The target is a calcineurin-like phosphoesterase domain-containing protein from Sulfolobaceae.

Target sequence: MAIMALITRLPCENSLIEKINSLNVDYVVGLGDVECPQFLRDFYGILGEMDNITTMKYLKNTGKLIESSFLTFSTNFSNITITHFPPRLEYGSLIVRNQILTNSPKIVFHGHSEVQKIYNLGLTKIVSIGSGEKGYYVIYDSNMNEIILKRSSH

Starting minibinder sequence: MFSEREREGFIRESEELAEEAKEQGSEEEFELLEEYVERMRELGEEDDPPEIFYELRKRLLEI

This is the structural model for those sequences.
Amino acid sequence: MAIMALITRLPCENSLIEKINSLNVDYVVGLGDVECPQFLRDFYGILGEMDNITTMKYLKNTGKLIESSFLTFSTNFSNITITHFPPRLEYGSLIVRNQILTNSPKIVFHGHSEVQKIYNLGLTKIVSIGSGEKGYYVIYDSNMNEIILKRSSH
Amino acid sequence: MFSEREREGFIRESEELAEEAKEQGSEEEFELLEEYVERMRELGEEDDPPEIFYELRKRLLEI
């Protein structure tokens, strides 16, 4: 039983960090480009293209880095399928798209997009979690496969 | 199938990472990032920038 907050593109701003830390979740899972992960509670994550070397080494050295290539399946932390880049050609990854079509996971979460939405690719439900800078995040209950799209204060 | 804006964004992001490595005195990381900045500058239509990014990150983690 794990309830997770999924975030991506989160700048190191106190109000955003405090909001995420206030959530009643078991883990915070980063889908890349999360600045200052050392200030986030129970954080684990994959990398995005804007993550600096300091962040990469911090996550690796503290055991918080979820090792990934294109599509990452369940980890020691949760049964979750995640990736950074969208499964598309335009500013995304065709390799991720092909892996999804081949493996047909039930749900895939991705970052790298400003738009929070749910859509389908083949038999797979795709969740774009949206930019944390704009207050977007997603709550996922892995036991119930329940997805809740959220946006903090506007 | 990269737009000009997307290409420029990837290049700028890679240059920022290289500058950070230089400031930290991380010579091996700096040289690797400079190599990948050049690859990003010369992207053709058959290149897949996320693949280049993942290759870079794997090599950085090996240092």
């Amino acid at each position: 039983m794990a309830i997770m907050a999924l975030i991506t593109r989160l700048p190191c701003e106190n109000s955003l960090i405090e909001k995420i830390n206030s959530l009643n979740v078991d883990y915070v899972v980063g889908l890349g480009d999360v600045e200052c992960p050392q200030f986030l509670r129970d954080f684990y994550g994959i990398l995005g293209e804007m993550d600096n070397i300091t962040t990469m080494k911090y996550l690796k050295n503290t055991g918080k880095l979820i090792e990934s290539s294109f599509l990452t399946f369940s980890t020691n932390f949760s049964n979750i399928t995640i990736t950074h880049f969208p499964p598309r050609l335009e500013y995304g990854s065709l390799i991720v798209r092909n892996q999804i079509l081949t493996n047909s996971p039930k749900i895939v979460f991705h970052g790298h997009s400003e738009v929070q939405k749910i859509y389908n690719l083949g038999l797979t439900k795709i969740v774009s979690i949206g930019s944390g800078e704009k207050g977007y995040y997603v709550i996922y209950d892995s036991n119930m496969n329940e997805i809740i799209l959220k946006r903090s204060s506007h | 199938m990269f737009s000009e804006r997307e290409r420029e964004g990837f290049i700028r992001e890679s240059e920022e990472l290289a500058e950070e490595a230089k400031e930290q005195g991380s010579e091996e990381e700096f040289e690797l990032l400079e190599e990948y900045v050049e690859r990003m500058r010369e992207l053709g239509e058959e290149d897949d920038p996320p693949e280049i990014f993942y290759e870079l990150r794997k090599r950085l983690l090996e240092i």

Every structure and binding outcome described here was predicted by computation, and none was measured.

## Trial 1: L61K

L61K was predicted to weaken binding relative to the starting design, which served as the first parent. Leu61, in the binder's third helix, had rested against the target's Met56, Lys60 and Leu65. The variant could not be placed reliably, but a charged lysine plausibly suited this largely greasy patch poorly, especially beside a target lysine.

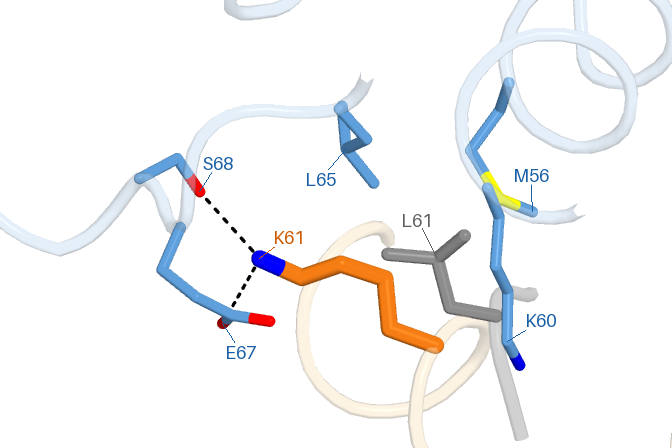
L61K near target Met56, Lys60 and Leu65, with the old side chain in gray, the new one in orange and target residues in blue. These views use one predicted model apiece and draw its polar contacts as dashes; the text goes by what most predictions agree on, which may be fewer bonds.

## Trial 2: F10W, F53V, Y54F, L61I

Together, F10W, F53V, Y54F and L61I were computed to be unfavorable. In the parent, binder Phe10 and Phe53 touched target Glu49, while binder Phe53 and Tyr54 shared target Phe85. All four positions stayed hydrophobic, so shape may have mattered, but the binding mode was uncertain and no swap could be singled out.

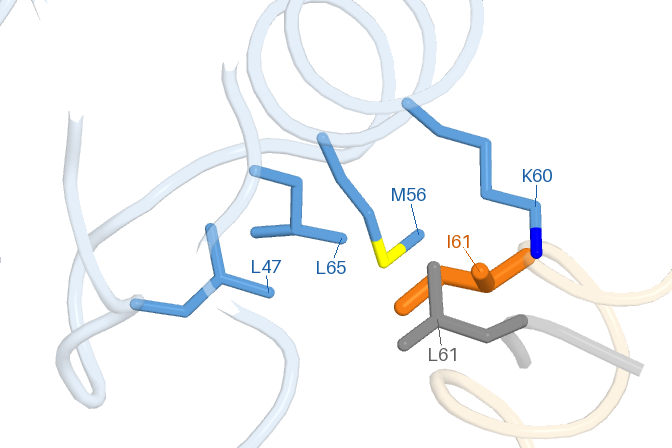
L61I beside target Leu47, Met56, Lys60 and Leu65.

## Trial 3: P50E, E51Q, Y54E, R57Q

Combining P50E, E51Q, Y54E and R57Q made the design less likely to bind, by the model. Binder Pro50, Glu51 and Tyr54 had covered a patch containing target Phe70 and Phe85. Placing two new carboxylates against those rings may have been costly, although no dependable complex emerged to show it.

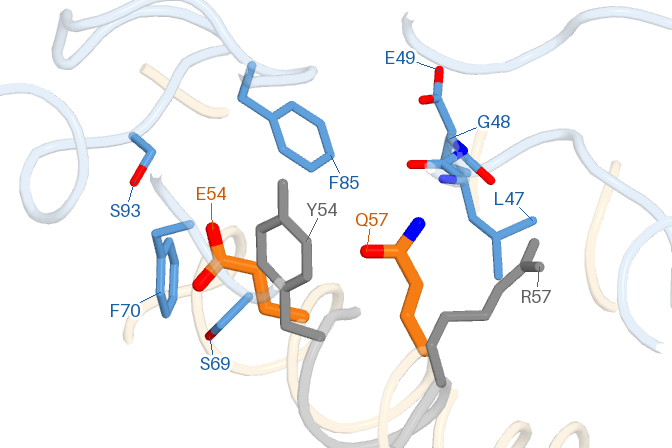
R57Q and Y54E laid onto the parent's pose, near target Leu47, Gly48, Phe70 and Phe85.

## Trial 4: R57Q

R57Q alone was predicted to strengthen binding greatly. Binder Arg57 had contacted target Leu47 and Asp51 and hydrogen-bonded to the backbone of target Gly48 and Asp51. Glutamine kept only the Leu47 contact. Elsewhere, binder Glu20 gained hydrogen bonds to the backbone of target Ile53 and Thr54, and binder Phe53 reached target Leu47.

The shorter, neutral side chain may have let the helices settle more snugly. This variant became the parent, and its result suggested that the loss in trial 3 involved the accompanying swaps.

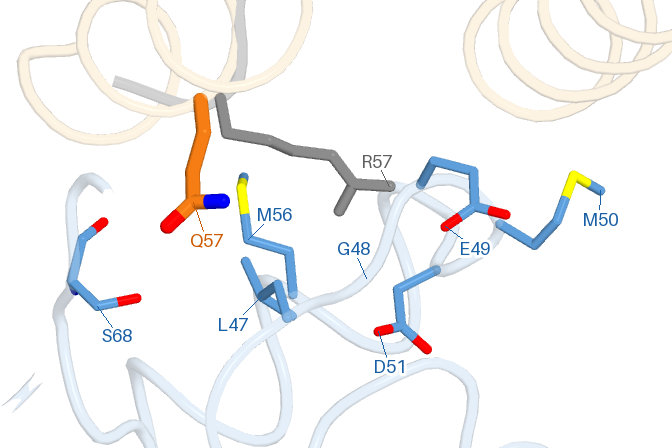
R57Q near target Leu47, Gly48 and Asp51.

## Trial 5: D48E

D48E was predicted to be highly damaging. Asp48, in the loop before the binder's third helix, had only grazed target Gly92, and the variant had no trustworthy placement. The contacts did not explain so large an effect from one extra methylene.

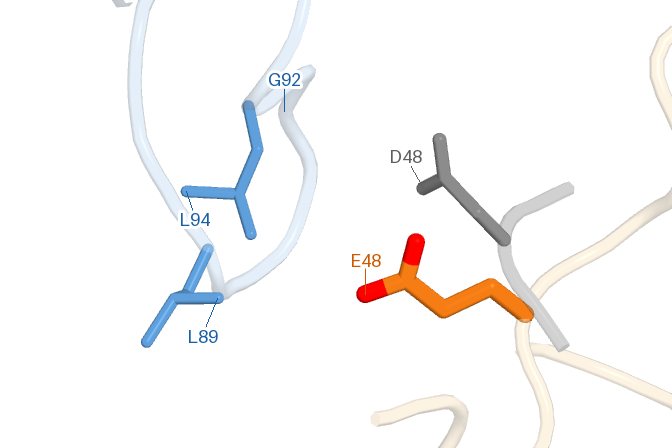
D48E laid onto the parent's pose, near target Leu89, Gly92 and Leu94.

## Trial 6: P50S

With P50S, the design was far less likely to bind, by the model. Binder Pro50 had nestled against target Phe85 and Ser93. Serine still touched Phe85 and made a hydrogen bond to Ser93, but the binder shifted and its Glu20 lost both bonds to the target backbone. Proline's rigid ring may have held the start of the third helix in position.

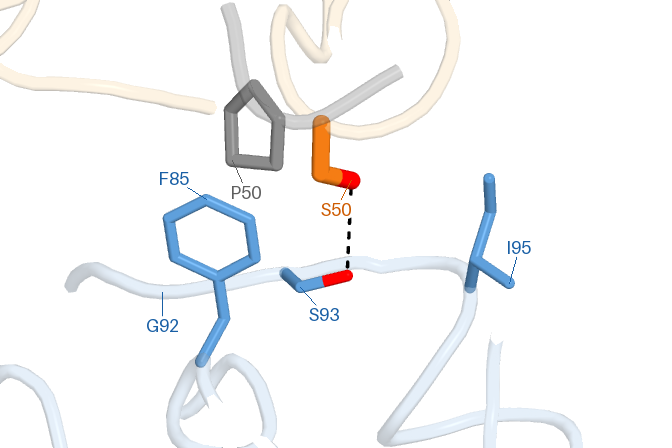
P50S beside target Phe85 and Ser93.

## Trial 7: E6R, D48E, Q57L, L61K

The set E6R, D48E, Q57L and L61K was computed to be strongly unfavorable, and its docking was unresolved. Binder Glu6 had sat near target Glu90, so arginine might have been expected to relieve repulsion. However, D48E and L61K had each fared poorly alone and could have masked any benefit.

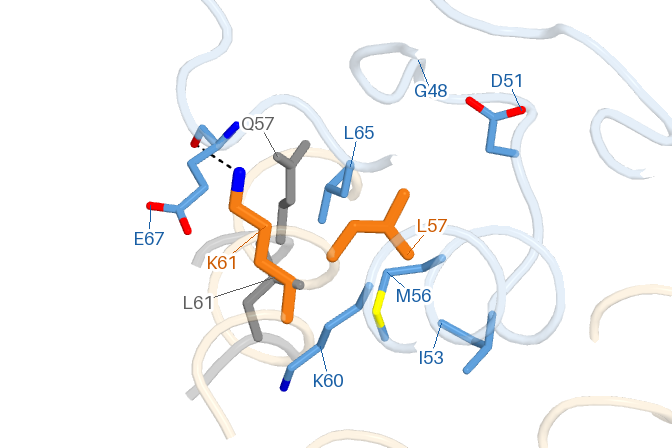
L61K and Q57L near target Gly48, Met56, Lys60 and Leu65.

## Trial 8: P50L

P50L was predicted to impair binding severely. Leucine could in principle have covered target Phe85 as the binder's proline had, yet the model found no convincing arrangement. Since both a small polar residue and a larger hydrophobic one had fallen short, proline's compact shape or backbone constraint probably mattered.

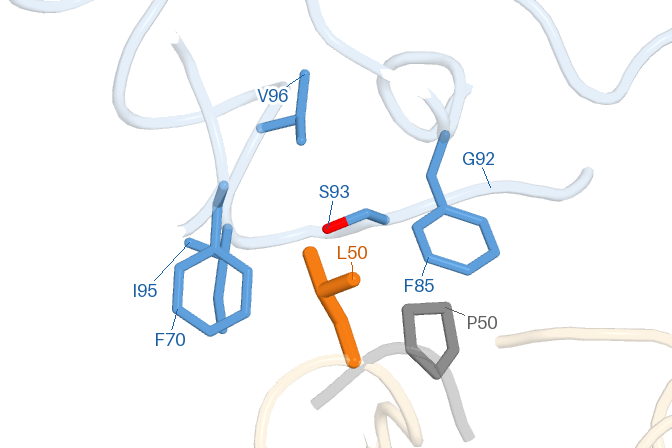
P50L near target Phe70, Phe85, Ser93 and Ile95.

## Trial 9: L60I

A large loss of binding was predicted for L60I. Binder Leu60 had lain against target Ile53 and Met56, whereas isoleucine only brushed Met56. Binder Asp48 gained hydrogen bonds to target Ser93 and Leu94, but binder Glu20 lost its bonds to the target backbone. Moving the branch closer to the main chain apparently cost the reach this patch needed.

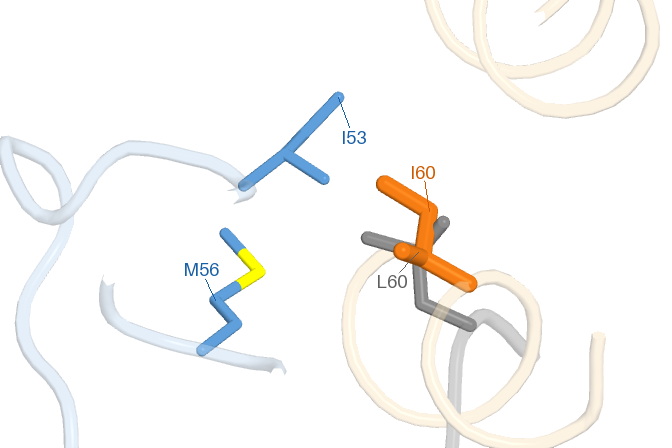
L60I beside target Ile53 and Met56.

## Trial 10: E20S, P50L, Y54V, Q57V

E20S, P50L, Y54V and Q57V together were predicted to weaken binding sharply, with no credible complex. The swaps shortened binder Glu20, which had bonded to target Ile53 and Thr54, and removed the binder's Tyr54 ring from target Phe70 and Phe85. P50L had been damaging by itself, so the others' share was unclear.

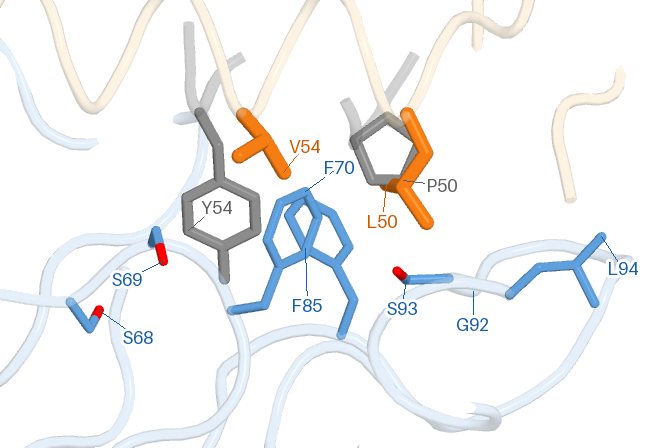
Y54V and P50L laid onto the parent's pose, near target Ser69, Phe70, Phe85 and Ser93.

## Trial 11: E6M

E6M was computed to be very unfavorable. Glu6, in the binder's first helix, had leaned on target Tyr91 close to the like-charged Glu90. Methionine touched target His112 instead, and binder Glu20 lost its grip on target Asn52 and the neighboring backbone. Any relief of repulsion seemed to be outweighed by these rearrangements.

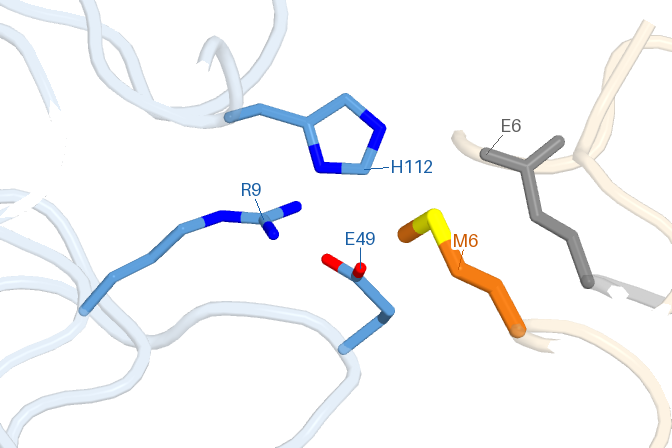
E6M with the old binder laid onto the new pose, near target Arg9, Glu49 and His112.

## Trial 12: E6Q, D48E, F53D, L61F

By the model, a binder carrying E6Q, D48E, F53D and L61F was much less likely to bind. Its position on the target remained doubtful. Binder Phe53 had spanned target Leu47, Gly48, Glu49 and Phe85, so aspartate would have traded a broad ring for a negative charge near Glu49. D48E alone might also have accounted for the loss.

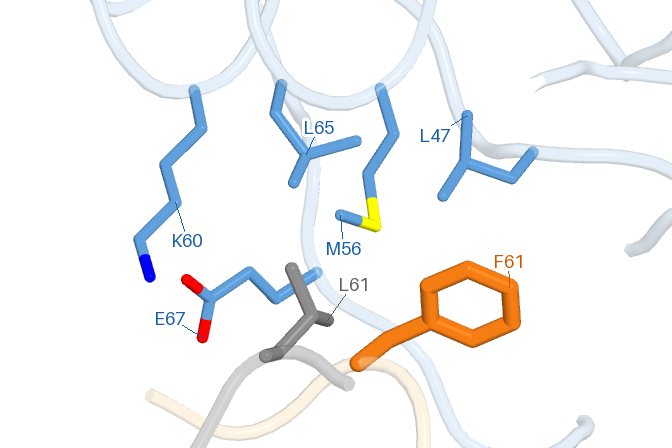
L61F laid onto the parent's pose, near target Met56, Lys60 and Leu65.

## Trial 13: Y54E

Y54E was predicted to impair binding. Binder Tyr54 had packed against target Ser69, Phe70 and Phe85, while glutamate kept only Ser69, to which it hydrogen-bonded. Binder Asp48 picked up a salt bridge with target Arg88, but binder Glu20 again lost its backbone bonds. The new polar contacts apparently could not replace the aromatic packing.

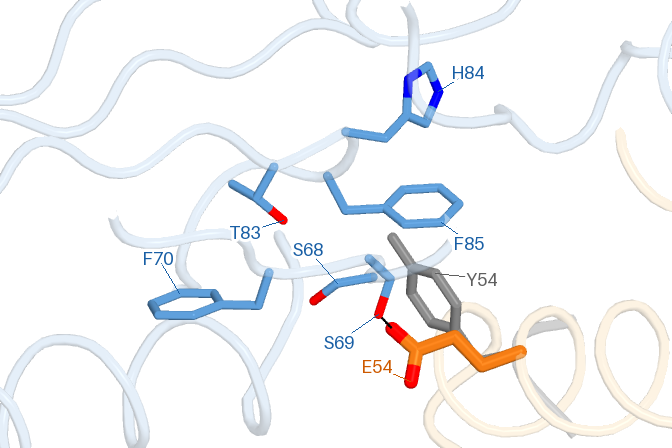
Y54E beside target Ser69, Phe70 and Phe85.

## Trial 14: E29A, D48S, E51N, L60Q

The combination of E29A, D48S, E51N and L60Q was predicted to be severely damaging. Alanine could not keep binder Glu29's salt bridge with target Lys57, asparagine offered less reach toward target Phe70 and Ile95, and glutamine put a polar group by target Ile53 and Met56. Without a reliable structure, these remained possible causes only.

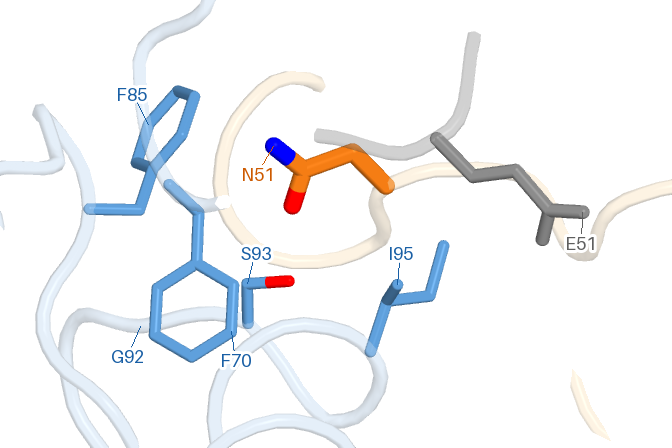
E51N near target Phe70, Phe85 and Ile95.

## Trial 15: E13F

E13F was predicted to weaken binding considerably. Glu13, in the binder's first helix, had touched target Met50 and sat near the like-charged Glu49. Phenylalanine removed that repulsion and contacted target Glu49, Met50 and Asp51, while binder Leu60 lost target Ile53. A nonpolar ring may have been a poor partner for this acidic loop, since it would cover polar groups without hydrogen-bonding to them.

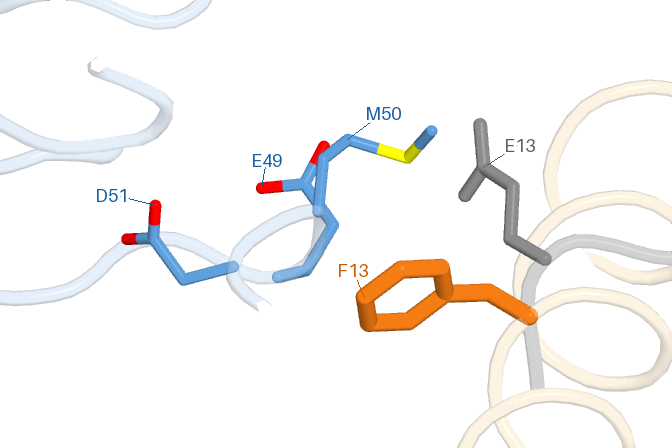
E13F beside target Glu49, Met50 and Asp51.

## Trial 16: E20L, L33A, Q57V, L61E

Taken together, E20L, L33A, Q57V and L61E were computed to be highly unfavorable, and the model settled on no clear pose. Leucine could not reproduce binder Glu20's hydrogen bonds, and alanine would shrink binder Leu33's contact with target Ile53. Glutamate also brought charge toward target Met56 and Leu65. Their separate effects were unknown.

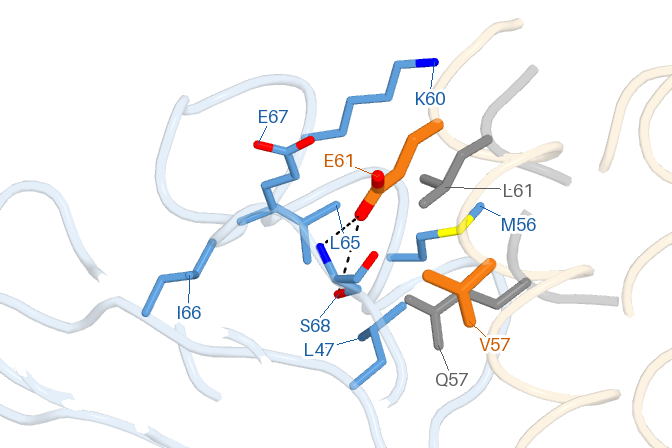
L61E and Q57V near target Leu47, Met56, Lys60 and Leu65.

## Trial 17: E13R, E29M, R39I, E51Q

E13R, E29M, R39I and E51Q together were predicted to improve binding greatly. Where binder Glu13 had faced a like charge, Arg13 hydrogen-bonded to the backbone of target Glu49, Met50 and Asp51. Binder Met29 gave up the salt bridge with target Lys57 but kept packing against it and Ile53. Binder Gln51 retained target Phe70 and Ile95, and position 39 had no persistent target contact before or after.

Binder Gln24 also gained a hydrogen bond to target Thr54, although binder Phe53 lost several contacts. A positive hydrogen-bond donor at the acidic loop was an appealing explanation, but E13R was never tested alone. All four swaps were carried into the new parent.

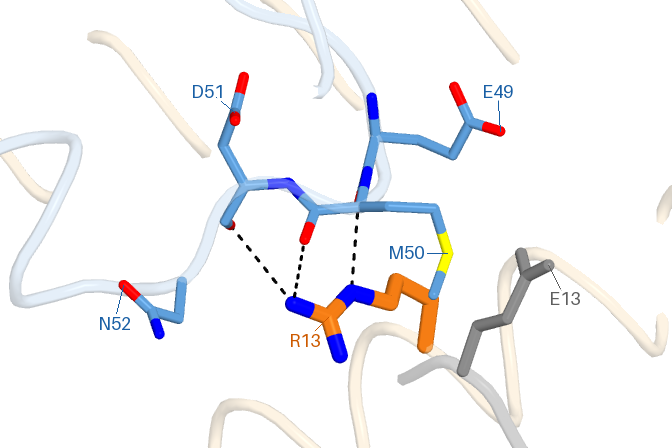
E13R beside target Glu49, Met50, Asp51 and Asn52.

## Trial 18: E20D

E20D left the design less likely to bind, by the model. Binder Glu20 had touched target Asn52 and hydrogen-bonded to the backbone of target Ile53 and Thr54. Aspartate only packed against Ile53, and the binder's third helix lost some contact with target Ser69 and Phe70. The charge was unchanged, so the shorter reach was the likely problem.

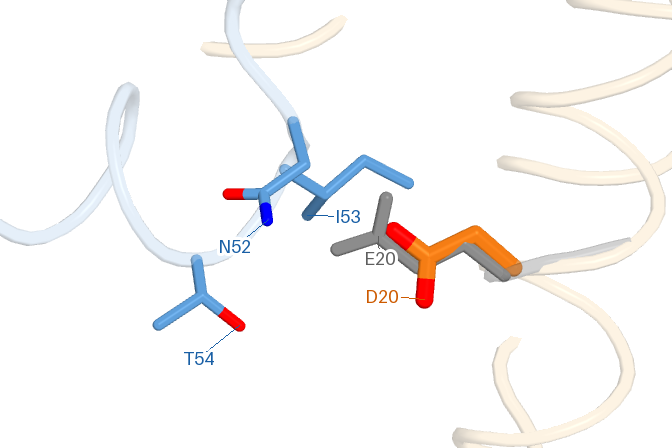
E20D beside target Asn52, Ile53 and Thr54.

## Trial 19: P50S

On this parent, P50S was again computed to be strongly unfavorable. Serine kept target Phe85 and hydrogen-bonded to Ser93, but lost the proline's contact with Phe70. The binder's first two residues gained contacts with target Gly92, while its Glu6 and Asp48 lost some nearby. As before, the new hydrogen bond seemed a poor trade for proline's shape.

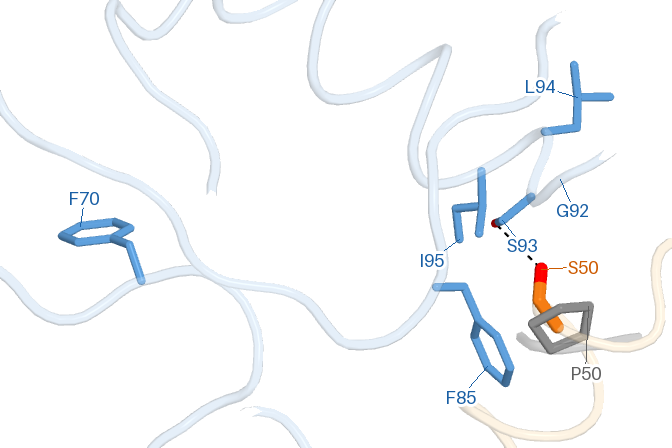
P50S near target Phe70, Phe85 and Ser93.

## What the predictions favor

The best design overall came from trial 17 and carried E13R, E29M, R39I, E51Q and R57Q. It was predicted to bind far better than the starting design, with a confidently modelled interface.

Final sequence: MFSEREREGFIRRSEELAEEAKEQGSEEMFELLEEYVEIMRELGEEDDPPQIFYELQKRLLEI

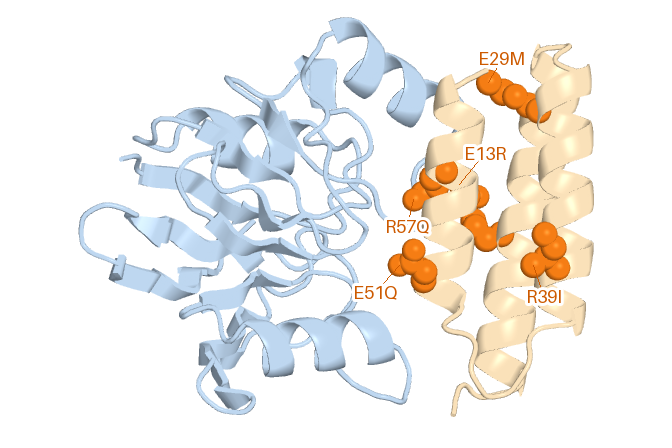
The final complex, with the target in pale blue, the binder in pale orange and side chains that differ from the start as orange spheres.

On the binder's third helix, the predictions favored proline at 50 and tyrosine at 54 against the target patch around Phe70 and Phe85. Neutral glutamine was preferred to arginine at 57, beside target Leu47. Leucine was favored at 60 and 61, near target Met56, although Leu60 kept only a backbone hydrogen bond in the final model.

On the first helix, they favored a glutamate at 20, long enough to reach the backbone of target Ile53 and Thr54, and glutamate over methionine at 6, against target Tyr91. Arginine at 13 appeared to suit the target's acidic loop from Glu49 to Asp51, but it was supported only as part of a group, as were the binder's Met29, Ile39 and Gln51.

The predictions argued against new charges on the hydrophobic patches, phenylalanine at binder position 13 and any tested replacement for binder Pro50. Even conservative swaps deserved caution, since D48E, L60I and E20D were each predicted to weaken binding.